# Sequence replacements in an antibody Fv designed against malonate decarboxylase acyl carrier protein

The target is the malonate decarboxylase acyl carrier protein of Neisseria sp. 3986.

Target sequence: MERFSFSMPAAGTARRHAAAGCVASGDLEILLEPAAGGCLHITVMSSVNGGRARWRALFERALSDRAVPAGRVEIHDFGATPGVVRLRLAQIFTEAGV

Starting heavy (HC) and light (LC) chains, each numbered sequentially: VH: QVQLVQSGAEVKKPGSSVKVSCKASGYTFSRYEYHWVRQAPGQGLEWIGYILATIGEIEYNQNFKDKATITADESTNTAYMELSSLRSEDTAFYFCARGNGFLDYWGQGTTVTVSS VL: DIQLTQSPSSLSASVGDRVTMSCKSSQSLTMFGGKADALAWYQQKPGKAPKLLIYWANRLESGVPSRFSGSGSGTDFTLTISSLQPEDIATYYCHQFSEGNTFGGGTKLEIK

In silico complex, binder last:
Amino acid sequence: MERFSFSMPAAGTARRHAAAGCVASGDLEILLEPAAGGCLHITVMSSVNGGRARWRALFERALSDRAVPAGRVEIHDFGATPGVVRLRLAQIFTEAGV
Amino acid sequence: QVQLVQSGAEVKKPGSSVKVSCKASGYTFSRYEYHWVRQAPGQGLEWIGYILATIGEIEYNQNFKDKATITADESTNTAYMELSSLRSEDTAFYFCARGNGFLDYWGQGTTVTVSS
Amino acid sequence: DIQLTQSPSSLSASVGDRVTMSCKSSQSLTMFGGKADALAWYQQKPGKAPKLLIYWANRLESGVPSRFSGSGSGTDFTLTISSLQPEDIATYYCHQFSEGNTFGGGTKLEIK
């Protein structure tokens, strides 16, 4: 089980809390909680190897055309492929009104 | 109001250990990293490590892996750093600080003095 | 390991002066395709804990006077005080949080 965190500078806000995905093999669970401040703080607990650099790149891509929202994202990854991760990230940010 | 209050000054003999506490209040404890920073007398700041309790992430400066042990207790909103096998060169101010990368609030510091 | 070199190590200036100090990194601190630099600046007054001034290289922390500003990217960063005040006597540290955590050696600022 890998466990790590990283932050991104925020440039915007999220309108609401959001949840995406599920606790299942080949998927992930994402929770987003809006907060005041200048930072998006991401925490990852993953059952597979991928490392902090992989997740940073996934978030960079997912937020490339959106303002990074201030708040927290919690990820529980159960072996999601890059395609599933990209789908769930798009889902969470759309649901949160980012 | 955000506060980080550290335990009081310690005077220790070489070879002993010390555990410094950092009690947080005014916010949700588990949502932040708790960093420890050393400042020897008249010297600059040296990063020791951090803990993020919600996921059990702990990182150490390589130079402190065999010296420092960082822990946290979410039930008391307190972070801890234990220094082992104390030597005279461990004499310093020790700060805790919270952050998410950068360190936005700092404790008042704890003086640890190691003398024969 | 990322090294941070601050210069000058000490600096003396008069009230009202524009003051600049440098922080240079051994590796680029740029992240997220050029959108951010993982560098912070802290002020430490004698006998006190450090206080955050600037984060993400150029963002001013709430409650910090607007005479403070940060600039630079990649490996070269600058802290500027536009009009030095007597209460700005302190040592200033840069801190990288891109990979691991490193502090610079500090710049000690004094009033003439």

All structures and effects of sequence changes are inferred from computational prediction, not measured.

## 1. HC I55T/LC S98D

This pair of replacements is expected to weaken binding greatly relative to the starting design. Originally, HC I55 lies against target R3, F4, T43 and M45, and LC S98 makes a backbone hydrogen bond to target R56. The candidate cannot be placed reliably on the target. Smaller, more polar threonine may cover the F4 and M45 patch poorly, but its effect is not separable from that of the aspartate.

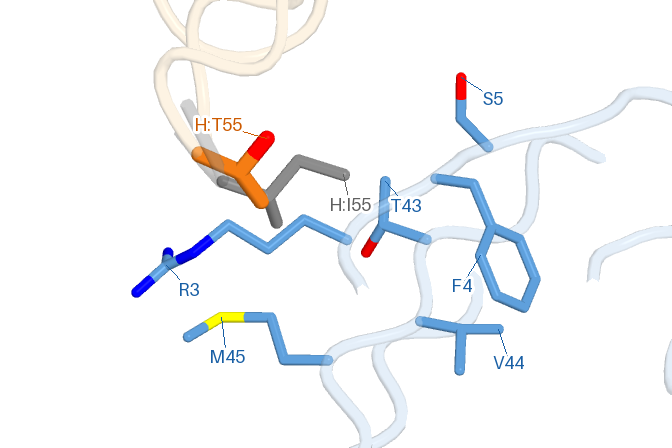
HC I55T is overlaid on the earlier pose near target F4, T43 and M45, with the old side chain gray, the new one orange and target residues blue. Each close-up shows one of several predicted models, with close polar atoms joined by dashes; the description keeps to bonds found in a majority of the models.

## 2. HC Y50F/E57D and LC R59K/S98A

The predicted outcome is a large loss of binding. In the starting design, HC E57 hydrogen-bonds to target S5 and forms a salt bridge with R52, while LC R59 bonds to the target backbone at A10 and G38. HC Y50 only grazes the target. Aspartate and lysine preserve charge but shorten reach, which might break these bonds, although no dependable structure is available to show it.

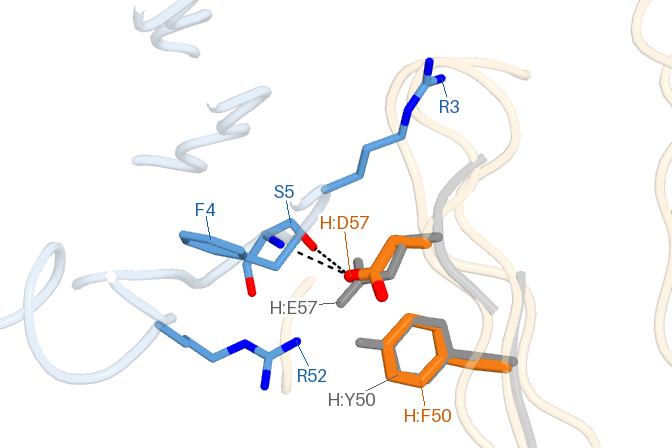
HC Y50F/E57D is shown with target R3, F4, S5 and R52.

## 3. HC R31N/Y32F/N100D and LC G33L

These replacements make modelled binding much weaker. Beforehand, HC R31 pairs with target E33, HC N100 hydrogen-bonds to target S7 and H41, and LC G33 makes a backbone bond to target E60. HC Y32 has no persistent contact. The new binding geometry is uncertain, and no single replacement can be blamed.

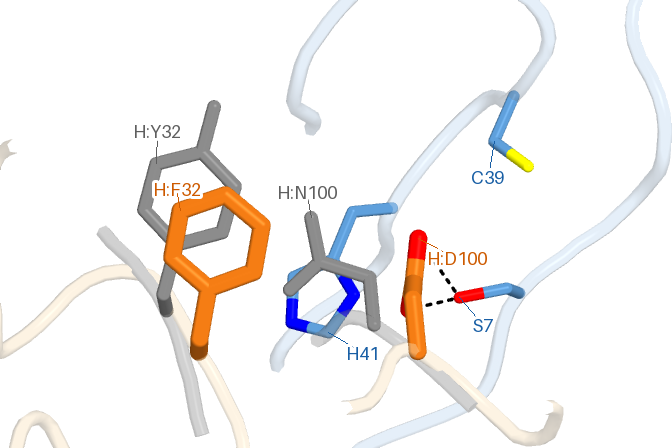
HC Y32F/N100D is shown with target S7, C39 and H41.

## 4. HC L52D/N100D and LC G33I/S98A

This candidate is predicted to bind far more weakly than the starting design. HC D52 exchanges leucine's packing against target H41 for hydrogen bonds to S5 and H41, and HC D100 adds a salt bridge to target R72. LC I33 rests against target M8, F59, E60 and L63 but lacks glycine's backbone bond. LC A98 loses its link to target R56, and HC E59 its bridge to target R52. The cost of stripping water from the added carboxylates may outweigh their new contacts.

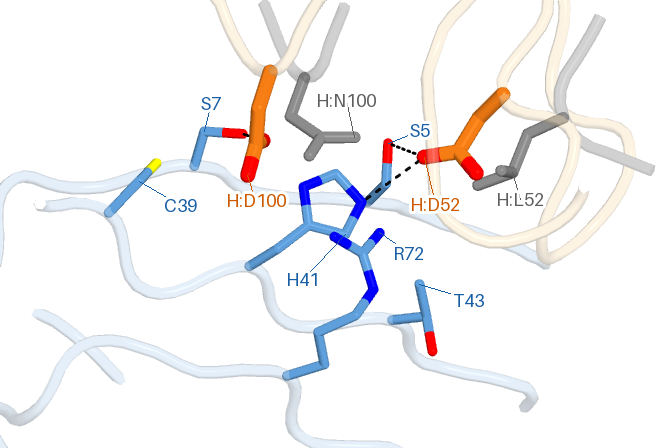
HC L52D/N100D is shown with target S5, S7, H41 and R72.

## 5. HC L52S/LC G33S

The expectation is that this pair weakens binding. LC S33 keeps the backbone bond to target E60 and adds a side-chain bond. However, HC S52 no longer reaches target H41, and HC E57 loses a hydrogen bond to target S5. As in candidate 4, removing leucine's nonpolar cover from the histidine ring is a plausible cost, though it is not tested alone.

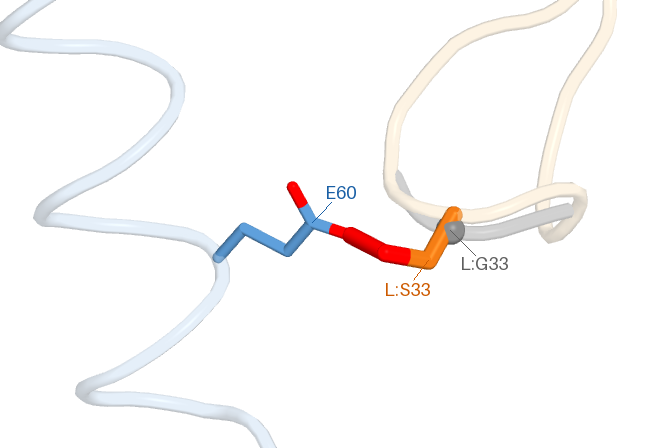
LC G33S is shown with target E60.

## 6. HC I55V and LC F32D/K35R/W56Y

The computed outcome is a large loss of binding. LC F32 and W56 originally enclose target S7, M8 and P9, and LC K35 bonds to the backbone of target S64. The candidate has no well-defined placement. Aspartate would remove an aromatic surface and put negative charge near target E60, while valine and tyrosine offer less packing area than their predecessors. Any of these could contribute.

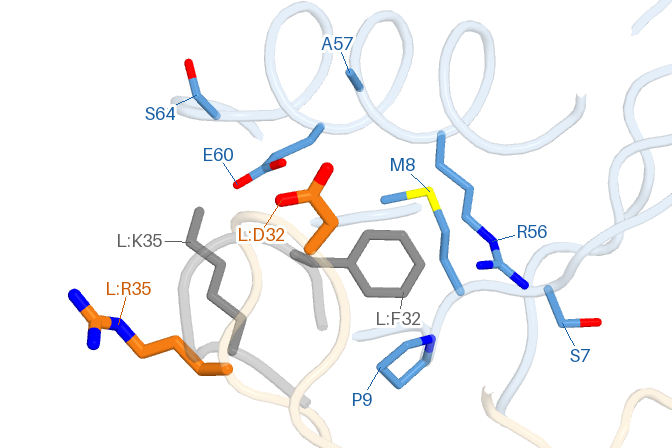
LC F32D/K35R is overlaid on the earlier pose near target M8, P9, R56, E60 and S64.

## 7. HC E33Q

HC E33Q makes predicted binding stronger and is carried forward. Glutamine retains the hydrogen bond to target S5, which suggests that a neutral amide serves this hydroxyl without the cost of burying a charge. Elsewhere, HC Y50 gains a bond to target R52, and HC E57 and LC F32 gain packing against target S5 and F59, respectively. HC N100 loses its bond to target H41.

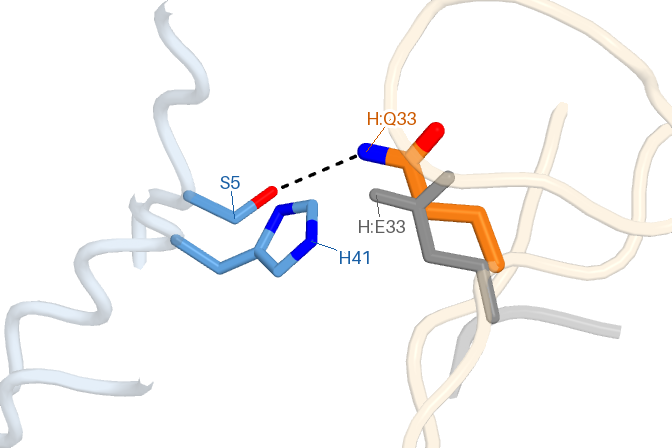
HC E33Q is shown with target S5 and H41.

## 8. HC R31G/LC G33F

This candidate is modelled to bind far more weakly than the best design so far. Glycine at HC 31 removes the side chain that pairs with target E33 and leans on R72. LC G33, whose backbone bond now goes to target S64, acquires a bulky ring that the loop may not accommodate. Both explanations are tentative because the new complex is not predicted reliably.

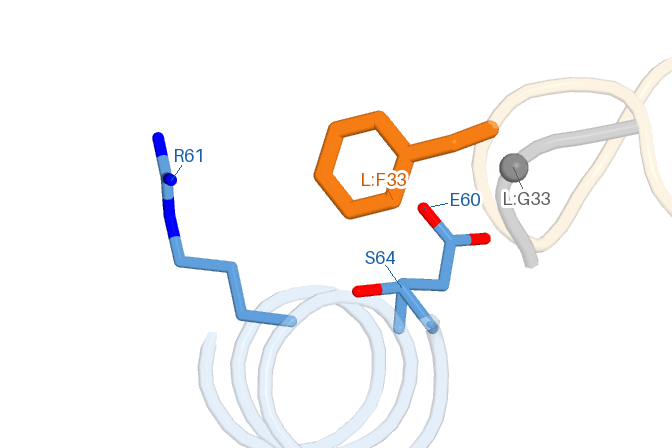
LC G33F is shown with target E60, R61 and S64.

## 9. HC R31H/T54R and LC T30S/G33N

These replacements are expected to strengthen binding, and all are retained. HC H31 gives up the salt bridge to target E33 but hydrogen-bonds to target R72, probably relieving repulsion between arginines. HC R54 forms a salt bridge with target E74, where threonine had no lasting contact. LC N33 makes a backbone bond to target E60 in place of S64, and LC S30 has no stable partner. Hydrogen bonds from HC Y50, LC K35 and LC S98 are lost. Better charge matching is a likely explanation, but the gain belongs to the whole set.

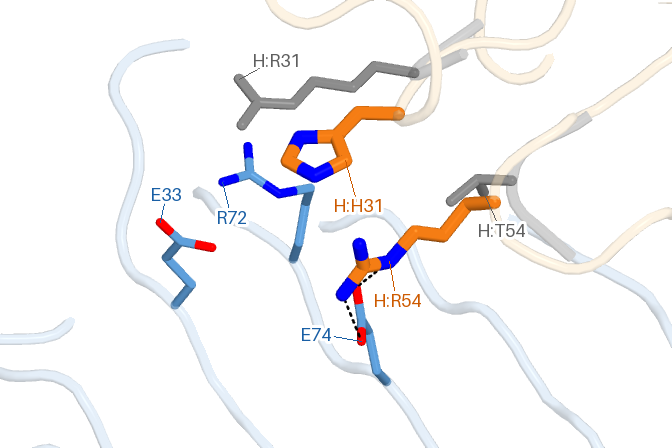
HC R31H/T54R is shown with target E33, R72 and E74.

## 10. HC I55L

The predicted outcome of HC I55L is a loss of binding. Leucine keeps the backbone bond to target R3 and the packing against R3, F4, T43 and M45, so the contacts do not explain the result. The β-branched shape of isoleucine may fit this strand surface better.

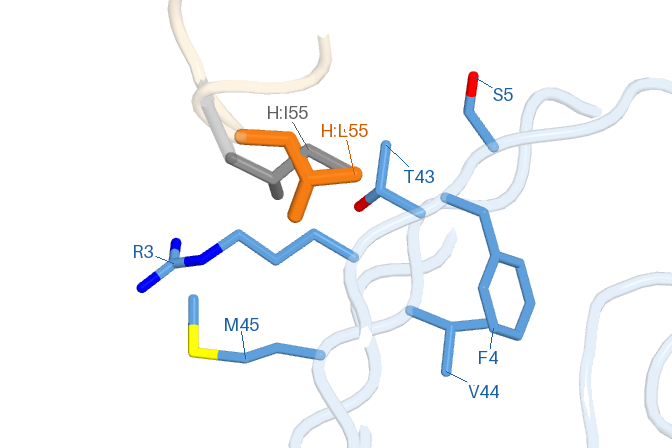
HC I55L is shown with target R3, F4, T43 and M45.

## 11. HC Y50F

HC Y50F leaves modelled binding about the same and is not adopted. Tyrosine only brushes target S5 and R52, and phenylalanine makes no consistent contact. HC E59 loses its bridge to target R52, while LC S98 gains a bond to target R56. The tyrosine hydroxyl appears dispensable here, suggesting that the loss in candidate 2 owes more to the other replacements.

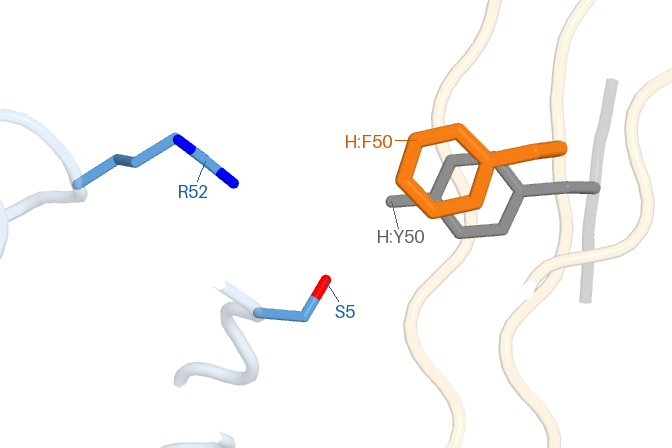
HC Y50F is shown with target S5 and R52.

## 12. LC D37S/S98Y

This candidate is predicted to bind more strongly than the best design so far and takes its place. Where LC S98 only skims target R56, tyrosine lies against that helix residue and makes a backbone hydrogen bond to it. An aromatic ring suits the long, flat-ended side chain of arginine. LC M31 gains packing with target M8 and P9, and LC F32 with target V68, although HC H31 loses its bond to target R72 and LC R59 its contact with target P9. Neither residue at LC 37 steadily touches the target, but removing the charge could help indirectly.

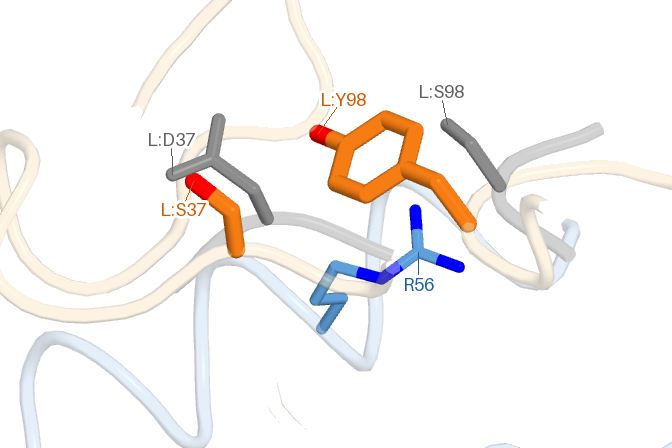
LC D37S/S98Y is shown with target R56.

## 13. HC R54H/G56Q

The expectation is that this pair leaves binding essentially unchanged, and it is not kept. HC H54 still lies against target E74, with a hydrogen bond replacing the salt bridge. HC Q56, like glycine, is marginal to target R3, and LC R59 loses its bond to target G38. A hydrogen-bond donor may therefore suffice opposite E74.

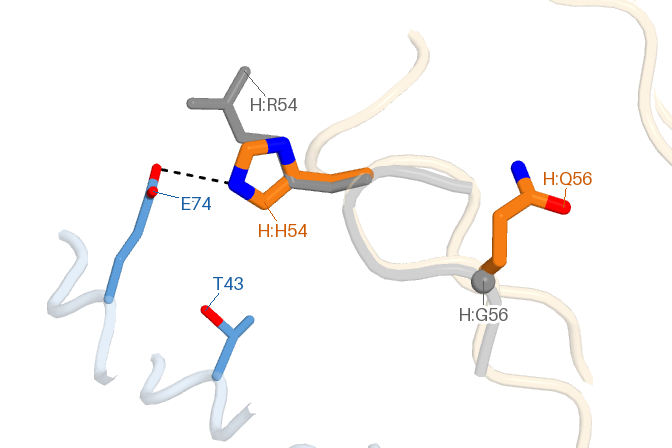
HC R54H/G56Q is shown with target T43 and E74.

## 14. LC W56L

The computed outcome of LC W56L is a large loss of binding. Tryptophan spans target S7, M8 and P9 and bonds to the backbone of G38, whereas leucine reaches only P9. LC M31 also loses its packing with target M8, P9 and R56, and new contacts from HC F102 and LC K35 do not compensate. This single replacement suggests that the site needs the breadth of the indole, and perhaps its hydrogen-bond donor.

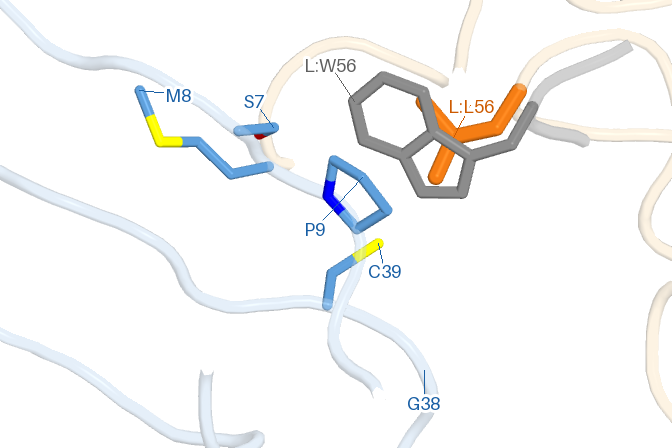
LC W56L is shown with target S7, M8, P9 and G38.

## 15. HC G101R

HC G101R makes predicted binding much weaker. Glycine lies just at the edge of contact with target S7, and the arginine variant yields no trustworthy complex. There may be too little room for a long side chain, or the loop may depend on glycine's backbone flexibility.

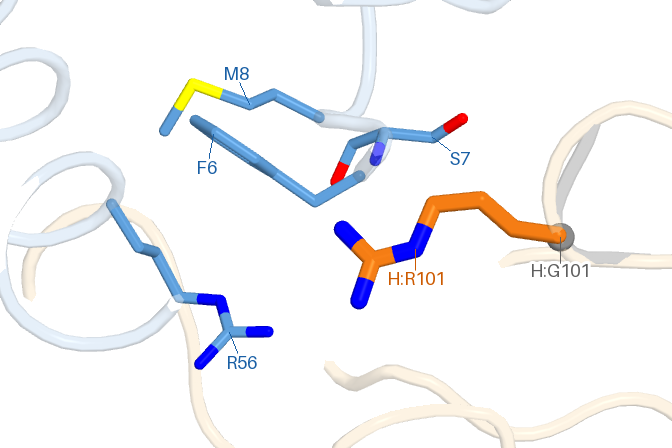
HC G101R is overlaid on the earlier pose near target F6, S7, M8 and R56.

## 16. HC I55K/G101L and LC N33I/W56Q

This candidate is expected to bind far more weakly than the best design so far. Its contacts cannot be assigned with confidence. Lysine brings charge to the patch around target F4 and M45, leucine adds bulk beside target S7, and glutamine removes the ring covering target M8 and P9. LC N33 has no stable contact to lose at this stage. The result agrees with candidates 10, 14 and 15, without isolating a cause.

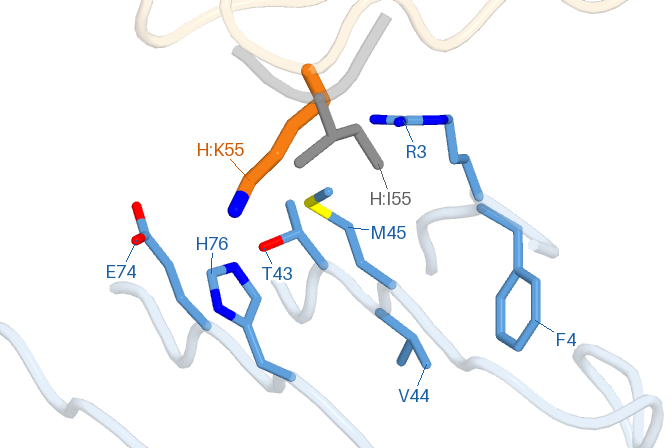
HC I55K is overlaid on the earlier pose near target R3, F4, T43, M45 and E74.

## Final design and interface preferences

Candidate 12 is the best overall. It carries HC R31H/E33Q/T54R and LC T30S/G33N/D37S/S98Y, has a confidently modelled interface, and is predicted to bind far more strongly than the starting design.

Final sequence: VH: QVQLVQSGAEVKKPGSSVKVSCKASGYTFSHYQYHWVRQAPGQGLEWIGYILARIGEIEYNQNFKDKATITADESTNTAYMELSSLRSEDTAFYFCARGNGFLDYWGQGTTVTVSS VL: DIQLTQSPSSLSASVGDRVTMSCKSSQSLSMFNGKASALAWYQQKPGKAPKLLIYWANRLESGVPSRFSGSGSGTDFTLTISSLQPEDIATYYCHQFYEGNTFGGGTKLEIK

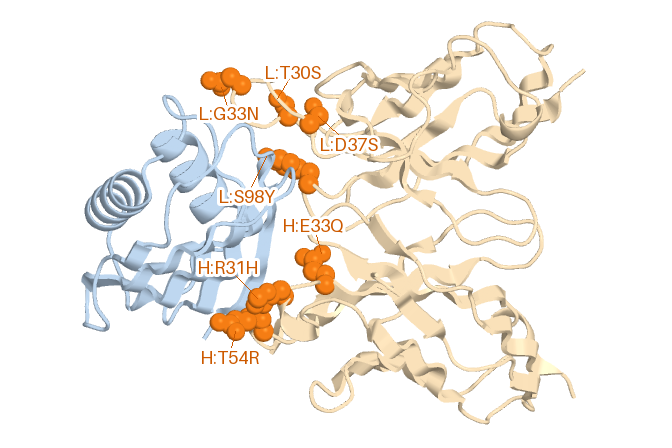
The final complex is shown with the target pale blue, the binder pale orange and side chains that differ from the start as orange spheres.

Along the target's strands, the predictions favor isoleucine at HC 55 against F4 and M45, and neutral glutamine at HC 33 beside S5. They also favor tryptophan at LC 56 over target S7 to P9 and glycine at HC 101. Each of these preferences is supported by a single replacement.

Combined replacements give less direct support to aromatic LC F32 near target M8 and P9, aromatic LC Y98 against target R56, and nonpolar HC L52 and neutral HC N100 near target H41. Among polar contacts, they favor histidine at HC 31 beside target R72, a donor at HC 54 for target E74, long acidic HC E57 for target S5 and R52, and LC R59 for the target backbone at A10 and G38.

The predictions disfavor reshaping HC I55, shrinking LC W56 or enlarging HC G101. Added carboxylates at the interface and large hydrophobic residues at LC 33 also appear best avoided, although they occur only alongside other replacements.